# Tuning a helical minibinder against a barstar family protein

The target is a barstar family protein from Deinococcus, or possibly one domain of it. The binding site centers on a short helical stretch of the target and takes in neighboring loops and the start of the chain.

Target sequence: MMDFPHTDELPSGLQPAPAEPRLWAAGARLMFRELELQHVQDKDDLMQALGRDLTLPPHFGHNWDALYDVLSDPATARPEAIHLCHLEAFRTAHPKLAADLLDVLLDAQSERARSGVGLWLLT

Starting minibinder, 94 residues: VSERFRFLVAESREDFGELIESILRYLYRRFPESEEEAREELERLYERFLRAVEEAIQRGDQELFEEYYEEFLDLLMELFDRFREKYERRRRRR

Here is the predicted structure of the unmutated complex.
């Protein structure tokens, strides 16, 4: 039986994606996004994918500080799941860029946990 | 109807359809004998969703579209819960 997210325990770290991550998120009324990393070759590609796939504000600055600010903004306090598609291949191909991305995502997740709004990072 | 509204509609229709396919994959793996029955009901709900979306588009009314999307998402998840309960009982009687 598919288990849905528990709102009493906010997530920390990456977790394995369930077989149907969109359905999993919908069952707990999480906002759901998929970040596709398969075609990302550099930081500019990544920032464009982030803006597109996560529906970031149109004036999103393409840098790590701006990404953190948008993801941790308390004014957008909605529970959310992001499925990081093809993360392991991306880590293999672009290890520094992947590490920088994950640092920002995990920092934003930790900040959201302090404000009581979960960010589930599914791999 | 604005460019942003057209994009929102296209994206939301795709997202709703993908959620239906996720439900069908789950049901096929768990209750393969019941997948065709569930597909018929899900297809009827999807057709109702598409008609509601068309109404919102014709009126150029983004707020109505967003309300319909939320209503149909709730209906879909309620239907999914009913499928799980119904088919789990059938399986356990075996």
């Amino acid at each position: 039986m598919m288990d849905f997210p528990h709102t009493d325990e906010l997530p920390s770290g990456l977790q394995p994606a369930p077989a149907e991550p969109r359905l999993w998120a919908a069952g707990a009324r999480l906002m759901f996004r998929e970040l596709e990393l398969q075609h990302v070759q550099d930081k500019d590609d990544l920032m464009q994918a982030l803006g597109r796939d996560l529906t970031l504000p149109p004036h999103f600055g393409h840098n790590w500080d701006a990404l953190y600010d948008v993801l941790s903004d308390p004014a957008t306090a909605r529970p959310e799941a992001i499925h990081l598609c093809h993360l392991e291949a991306f880590r293999t191909a672009h290890p520094k860029l992947a590490a920088d991305l994950l640092d920002v995502l995990l920092d934003a997740q930790s900040e959201r946990a302090r404000s009581g709004v979960g960010l589930w990072l599914l791999t | 109807v604005s460019e942003r509204f057209r994009f929102l509609v296209a994206e939301s229709r795709e997202d709703f359809g993908e959620l239906i396919e996720s439900i069908l994959r789950y049901l096929y793996r768990r209750f393969p004998e019941s997948e065709e029955e569930a597909r018929e009901e899900l297809e009827r709900l999807y057709e109702r969703f598409l008609r509601a979306v068309e109404e919102a588009i014709q009126r150029g009314d983004q707020e109505l579209f967003e309300e319909y999307y939320e209503e149909f998402l709730d209906l879909l998840m309620e239907l999914f819960d009913r499928f799980r309960e119904k088919y789990e009982r059938r399986r356990r009687r075996r």

The binder presents its first and third helices to this site. Its Leu19, Ile23, Tyr26, Met77 and Phe80 gather around target Leu23, while salt bridges reach target Glu20, Arg22 and Arg29.

All structures and binding effects here are computed, not measured, and may be mistaken. Each variant is built from and compared with the reference, meaning the best design so far. Mutations always refer to the binder.

## 1. What happens with R25A and E88A?

Predicted affinity is lower. Binder Arg25, on helix 1, forms a salt bridge with target Glu20, which alanine cannot replace. Position 88, on helix 3, has no lasting contact either way, so the missing bridge is the likelier cause. Contacts also shift elsewhere, with binder Asp15 trading target Arg22 for Arg33.

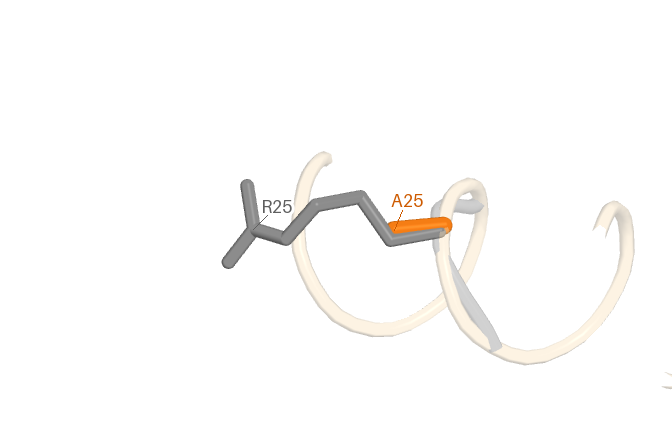
R25A with the old binder laid onto the new pose, old side chain gray and new orange; target residues, blue in these close-ups, are too distant to appear. Dashes in these pictures mark polar contacts in a single prediction; the text goes by what most predictions agree on, which may be fewer bonds.

## 2. How does the binder respond to S22E and D74M?

The variant ranks far worse, and its position on the target becomes uncertain. Binder Ser22, on helix 1, hydrogen-bonds to target Glu20, so a glutamate here would put two negative charges together. D74M removes helix 3's salt bridge to target Arg29. Either change could be responsible.

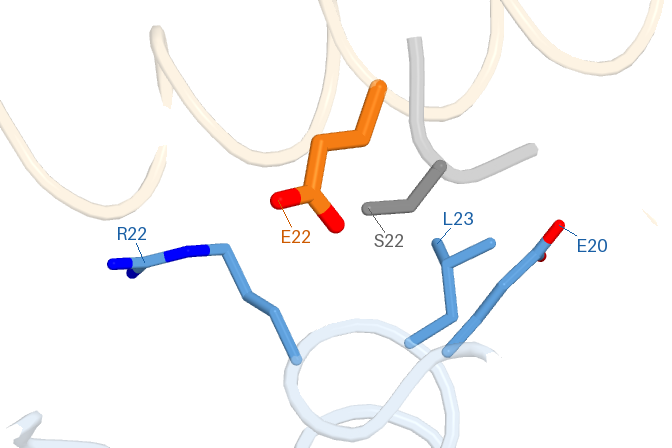
S22E with target Glu20, Arg22 and Leu23.

## 3. What about S22R with Y26I?

Predicted affinity decreases sharply, and no reliable complex emerges. Arginine could in principle pair with target Glu20, but it may be too bulky for the serine's place. Isoleucine also removes the binder ring that lies against target Met2 and Leu23. The two effects cannot be separated.

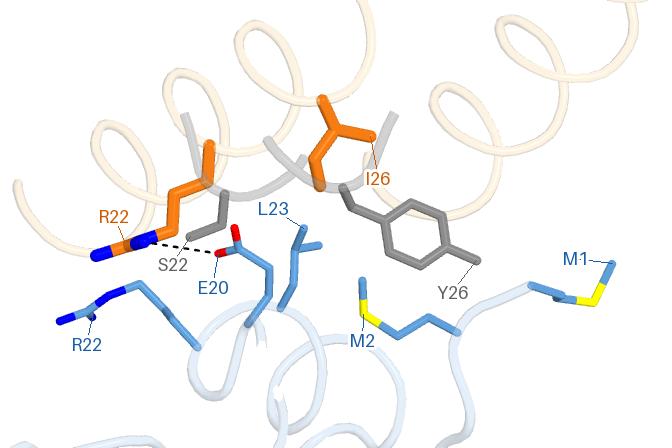
S22R and Y26I with target Met1, Met2, Glu20, Arg22 and Leu23.

## 4. Does S12F make a difference?

The modelled interaction gets weaker. Neither serine nor phenylalanine at this helix 1 position keeps in contact with the target, so the interface offers no explanation.

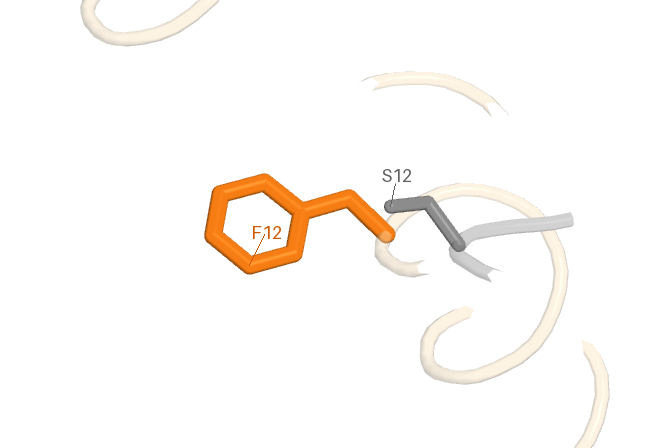
S12F, with no target residue near enough to draw.

## 5. What comes of pairing E18D with S22M?

This variant ranks much worse and has no dependable placement. Aspartate keeps the charge of binder Glu18 but has less reach toward its partner, target Arg22. Methionine gives up Ser22's hydrogen bond to target Glu20. Every enlargement of binder position 22 so far has fared badly, which suggests limited room, although each came with another mutation.

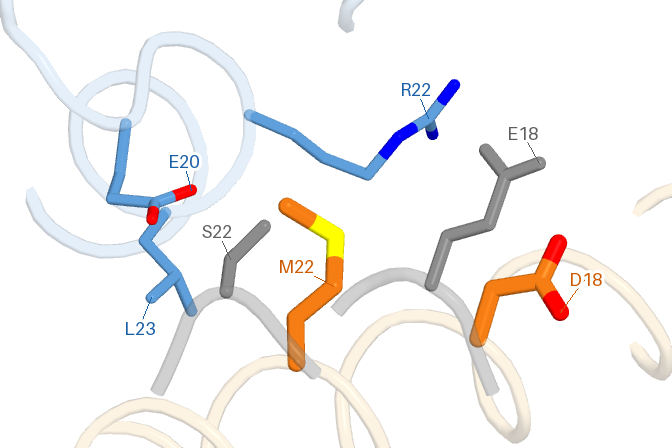
S22M and E18D with target Glu20, Arg22 and Leu23.

## 6. What does the charge reversal E18K do?

Predicted affinity is higher, and this variant becomes the reference. Binder Glu18 had a salt bridge with target Arg22. Lysine still rests against that arginine but brings a like charge close to it, which would normally be unfavorable. The contacts do not explain the gain, though they show that this bridge is dispensable in the model.

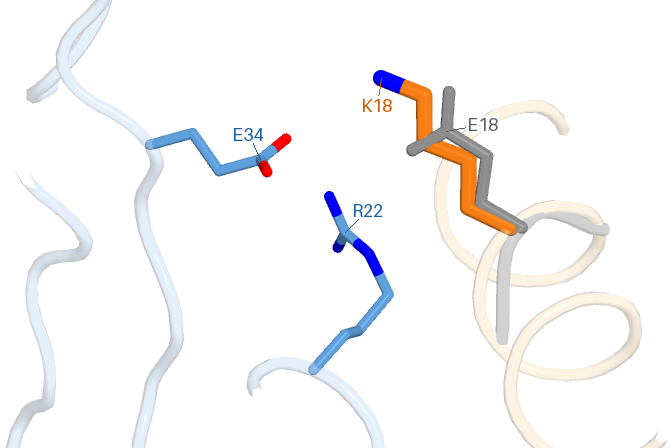
E18K with target Arg22 and Glu34.

## 7. How do D15N and R84Y fare together?

The modelled interaction gets stronger, so both mutations carry forward. On helix 1, binder Asn15 replaces a salt bridge to target Arg22 with a neutral hydrogen bond. On helix 3, Arg84 only grazed target Phe4, whereas Tyr84 lies against target Met1 and hydrogen-bonds to its backbone.

Tyrosine suits such a spot, offering a ring for the methionine and a hydroxyl for the main chain. That plausibly helps, but neither mutation is tested alone.

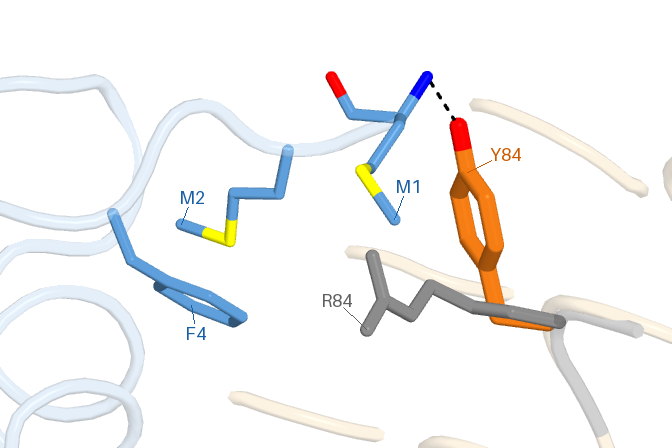
R84Y with target Met1, Met2 and Phe4.

## 8. What is the effect of E11M?

Predicted affinity decreases. In the reference, binder Glu11 on helix 1 makes a salt bridge with target Arg33 and a hydrogen bond with target Thr55. Methionine can supply neither and merely brushes the threonine. This polar patch appears to favor an acidic partner.

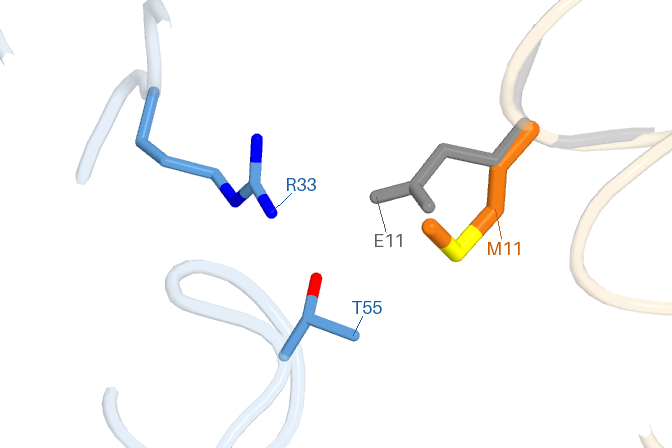
E11M with target Arg33 and Thr55.

## 9. Where do F7Q, R25F and Y26M lead?

The variant ranks far worse, with no convincing binding arrangement. Binder Phe7 has no regular target contact in the reference, but the other two do. R25F removes a salt bridge to target Glu20. Y26M removes a ring that touches target Met2 and Leu23, along with a hydrogen bond to the Met2 backbone. These losses are likely contributors, in unknown proportions.

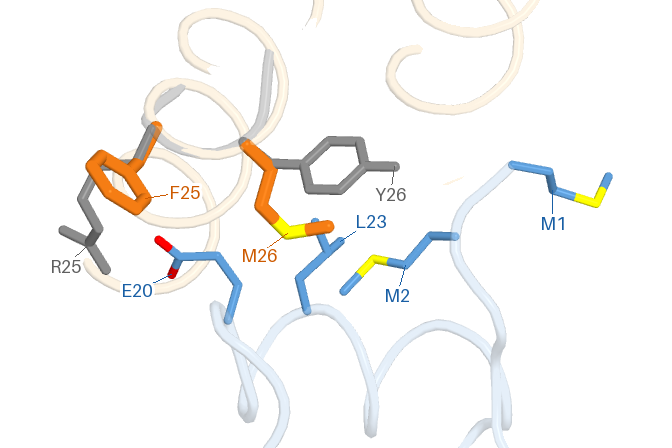
Y26M and R25F, with the variant laid onto the earlier design's pose, beside target Met1, Met2, Glu20 and Leu23.

## 10. What changes with L45I and F80M?

Predicted affinity is lower. Binder position 45, on helix 2, stays clear of the target. On helix 3, Phe80 sits against target Leu23, while Met80 hardly reaches it, and binder Met77 loses that leucine too. A flexible chain may cover this hydrophobic spot less well than a broad ring, although L45I could also matter.

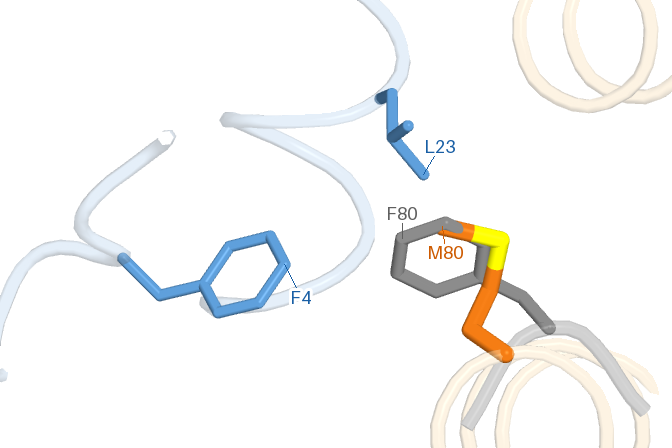
F80M with target Phe4 and Leu23.

## 11. Does E85Q matter?

The ranking is essentially unchanged, and the reference stays. Binder Glu85, on helix 3, has no persistent target contact, and glutamine only skims target Met1. The charge at this peripheral position seems unimportant.

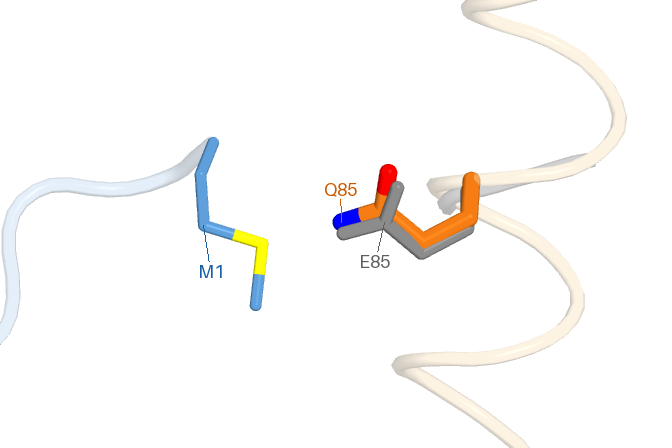
E85Q with target Met1.

## 12. How does the combination E11D, L73N and D81K perform?

Predicted affinity increases, and all three mutations enter the reference. Binder Asp11 keeps the salt bridge with target Arg33 but drops the hydrogen bond to Thr55. Two helix 3 positions that had no stable contact now engage: Asn73 hydrogen-bonds to the backbone of target Ala26, and Lys81 lies along target Met1.

Binder Met77 also picks up target Gly27, and Phe80 adds target Met1 and Phe4. A closer fit of helix 3 may explain the gain, but no single mutation can be credited.

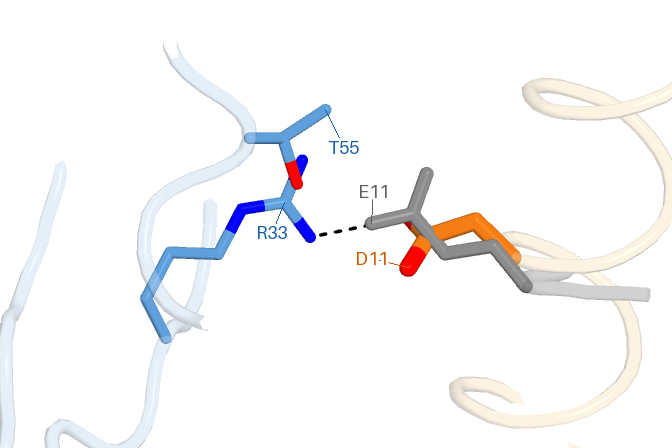
E11D with target Arg33 and Thr55.

## 13. What follows from F7H and S22A?

The modelled interaction weakens. Binder Phe7 now touches target Thr55 in the reference, and histidine does the same. Ala22 meets target Leu23 but has no hydroxyl to bond with Glu20. Binder Arg25 also loses its bridge to that glutamate, and Ile23 loses target Leu23. The disruption around Glu20 suggests that serine contributes more than small size.

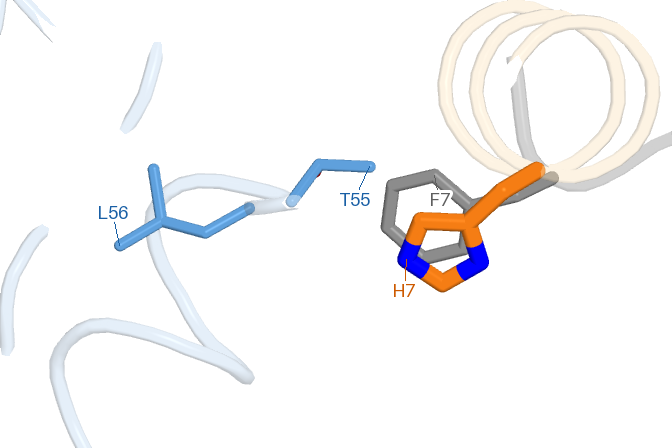
F7H, with the old binder laid onto the new pose, beside target Thr55 and Leu56.

## 14. What do E66S and F80M do together?

The variant ranks worse. Binder position 66, on helix 3, stays out of contact. Met80 keeps target Phe4 and Leu23 but misses Met1, which the phenylalanine reached. Across the interface, binder Leu19 loses target Leu23 and Ser22 loses its hydrogen bond to Glu20. Losing the ring may unsettle the fit, though E66S cannot be ruled out.

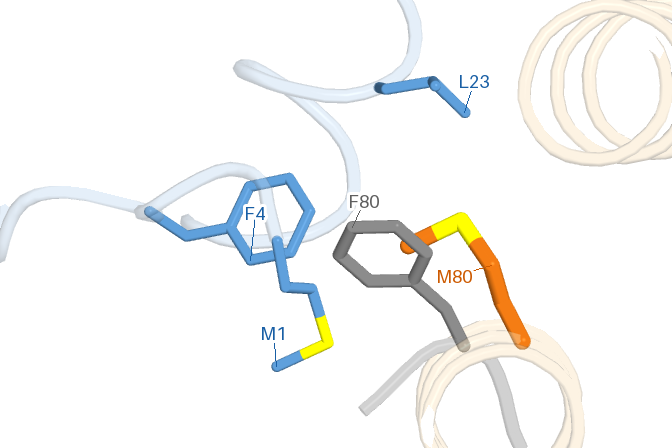
F80M with target Met1, Phe4 and Leu23.

## 15. What is the result of F7H, E70D and E85A?

Predicted affinity stays about the same, so none is kept. Binder His7 again touches target Thr55, and position 85 remains out of contact. On helix 3, Asp70 forms a salt bridge with target Arg78, which Glu70 scarcely reached, and binder Lys18 gains one with target Glu34.

Extra salt bridges evidently do not guarantee a better ranking. The apparent tolerance of F7H also points toward S22A as the cost in variant 13.

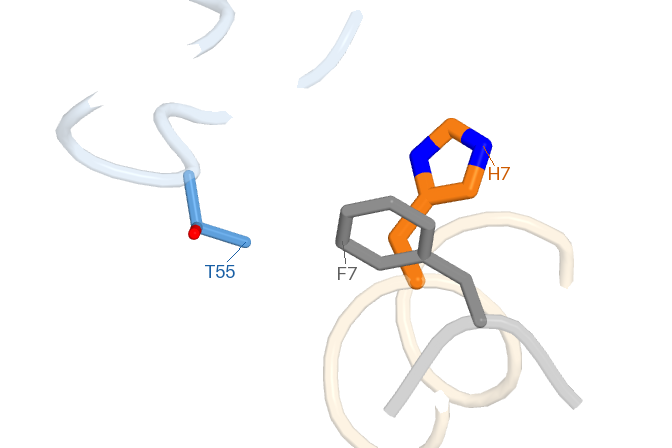
F7H with target Thr55.

## 16. How about N73L with F80M?

Predicted affinity decreases. Restoring leucine at binder position 73 exchanges the hydrogen bond to target Ala26's backbone for packing against target Arg29. Met80 holds Phe4 but loses target Met1 and Leu23. Every variant containing F80M has ranked worse, each with a different companion, which implicates the missing ring without isolating it.

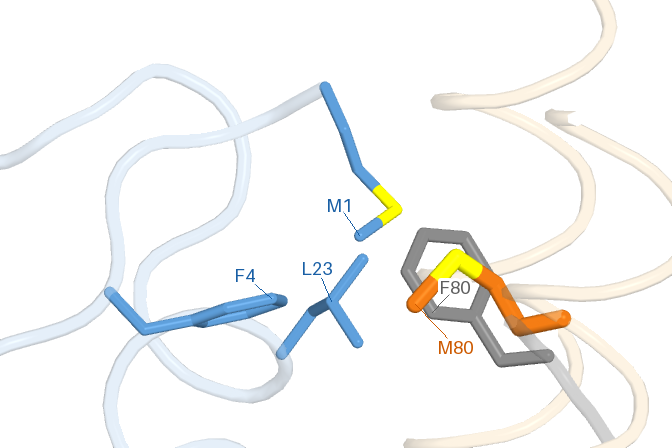
F80M with target Met1, Phe4 and Leu23.

## 17. What happens when S12F joins F72T?

The modelled interaction is about as strong as before, and neither mutation is adopted. Binder positions 12 and 72 make no sustained target contact before or after. Binder Arg29 loses its bridge to target Glu20, and Met77 loses target Gly27, at no clear net cost.

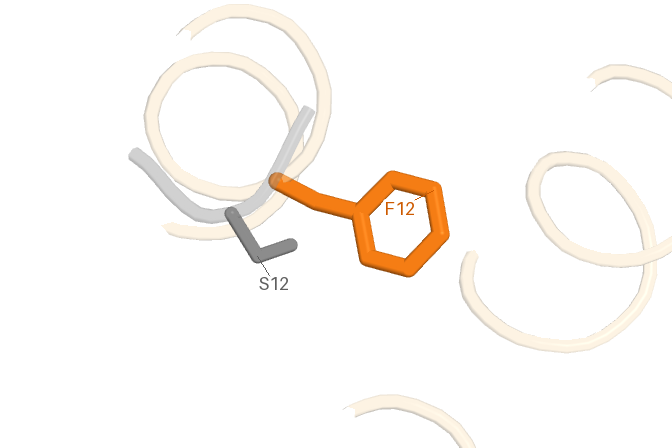
S12F, with no target residue within drawing range.

## 18. What does S12F alone do in the current reference?

It ranks about the same and is not kept. Binder Phe12 still does not engage the target, and the bridge from binder Arg29 to target Glu20 again disappears. The same mutation ranked worse in the starting design, so its effect may depend on the surrounding sequence.

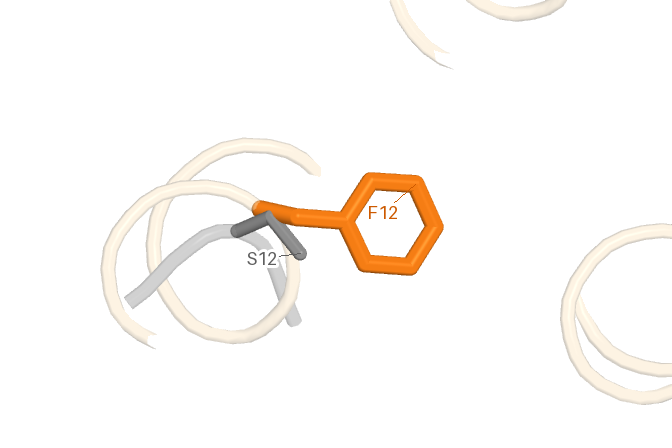
S12F in the current reference, with no target residue close enough to show.

## 19. How does L19Y affect the interface?

Predicted affinity is much lower. Binder Leu19, on helix 1, nestles against target Arg22, Leu23 and Ala26. Tyrosine keeps Arg22 and Ala26 and adds a hydrogen bond to the backbone of target Leu30, but it loses Leu23.

Binder Ser22, Arg25 and Tyr26 all lose their contacts with target Glu20 as well. The larger ring probably displaces helix 1, at a cost the new hydrogen bond cannot repay.

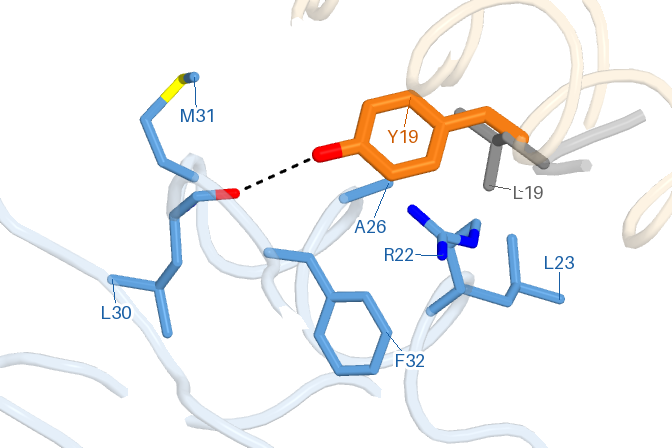
L19Y with target Arg22, Leu23, Ala26, Leu30, Met31 and Phe32.

## The resulting design

The best design is variant 12, which carries E11D, D15N, E18K, L73N, D81K and R84Y. It ranks far better than the start, and its interface is predicted with confidence.

Final sequence: VSERFRFLVADSRENFGKLIESILRYLYRRFPESEEEAREELERLYERFLRAVEEAIQRGDQELFEEYYEEFNDLLMELFKRFYEKYERRRRRR

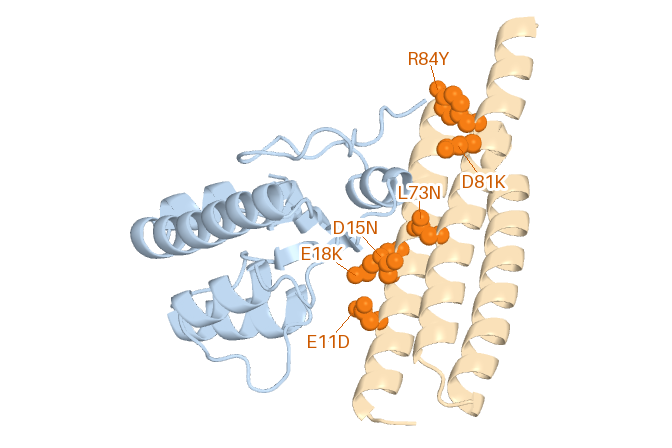
The final complex, with the target pale blue, the binder pale orange and side chains that differ from the start as orange spheres.

## What this target wants from a binder

The predictions favor a hydrophobic center around target Leu23, supplied by binder Leu19, Ile23, Tyr26, Met77 and Phe80. Shape matters here: leucine does much better than tyrosine at position 19, and variants that keep the rings at 26 and 80 do better than those that replace them.

For target Glu20, they favor a small hydrogen-bond donor at binder position 22 and arginine at 25, while the bridge from binder Arg29 seems more expendable. Target Arg33 prefers an acid at position 11. Target Arg22 does not appear to need one, as the best design meets it with Asn15 and Lys18.

Along helix 3, the favored design reaches target Met1 with Lys81 and Tyr84, bonds to the Ala26 backbone with Asn73, and keeps Asp74 paired with target Arg29. The evidence for each comes from combined mutations.

The predictions argue against bulky side chains at binder positions 19 and 22, methionine at 11 or 80, and giving up the Ser22 and Arg25 contacts with target Glu20. A new polar contact at the edge appears to be worth little if it disturbs that central fit.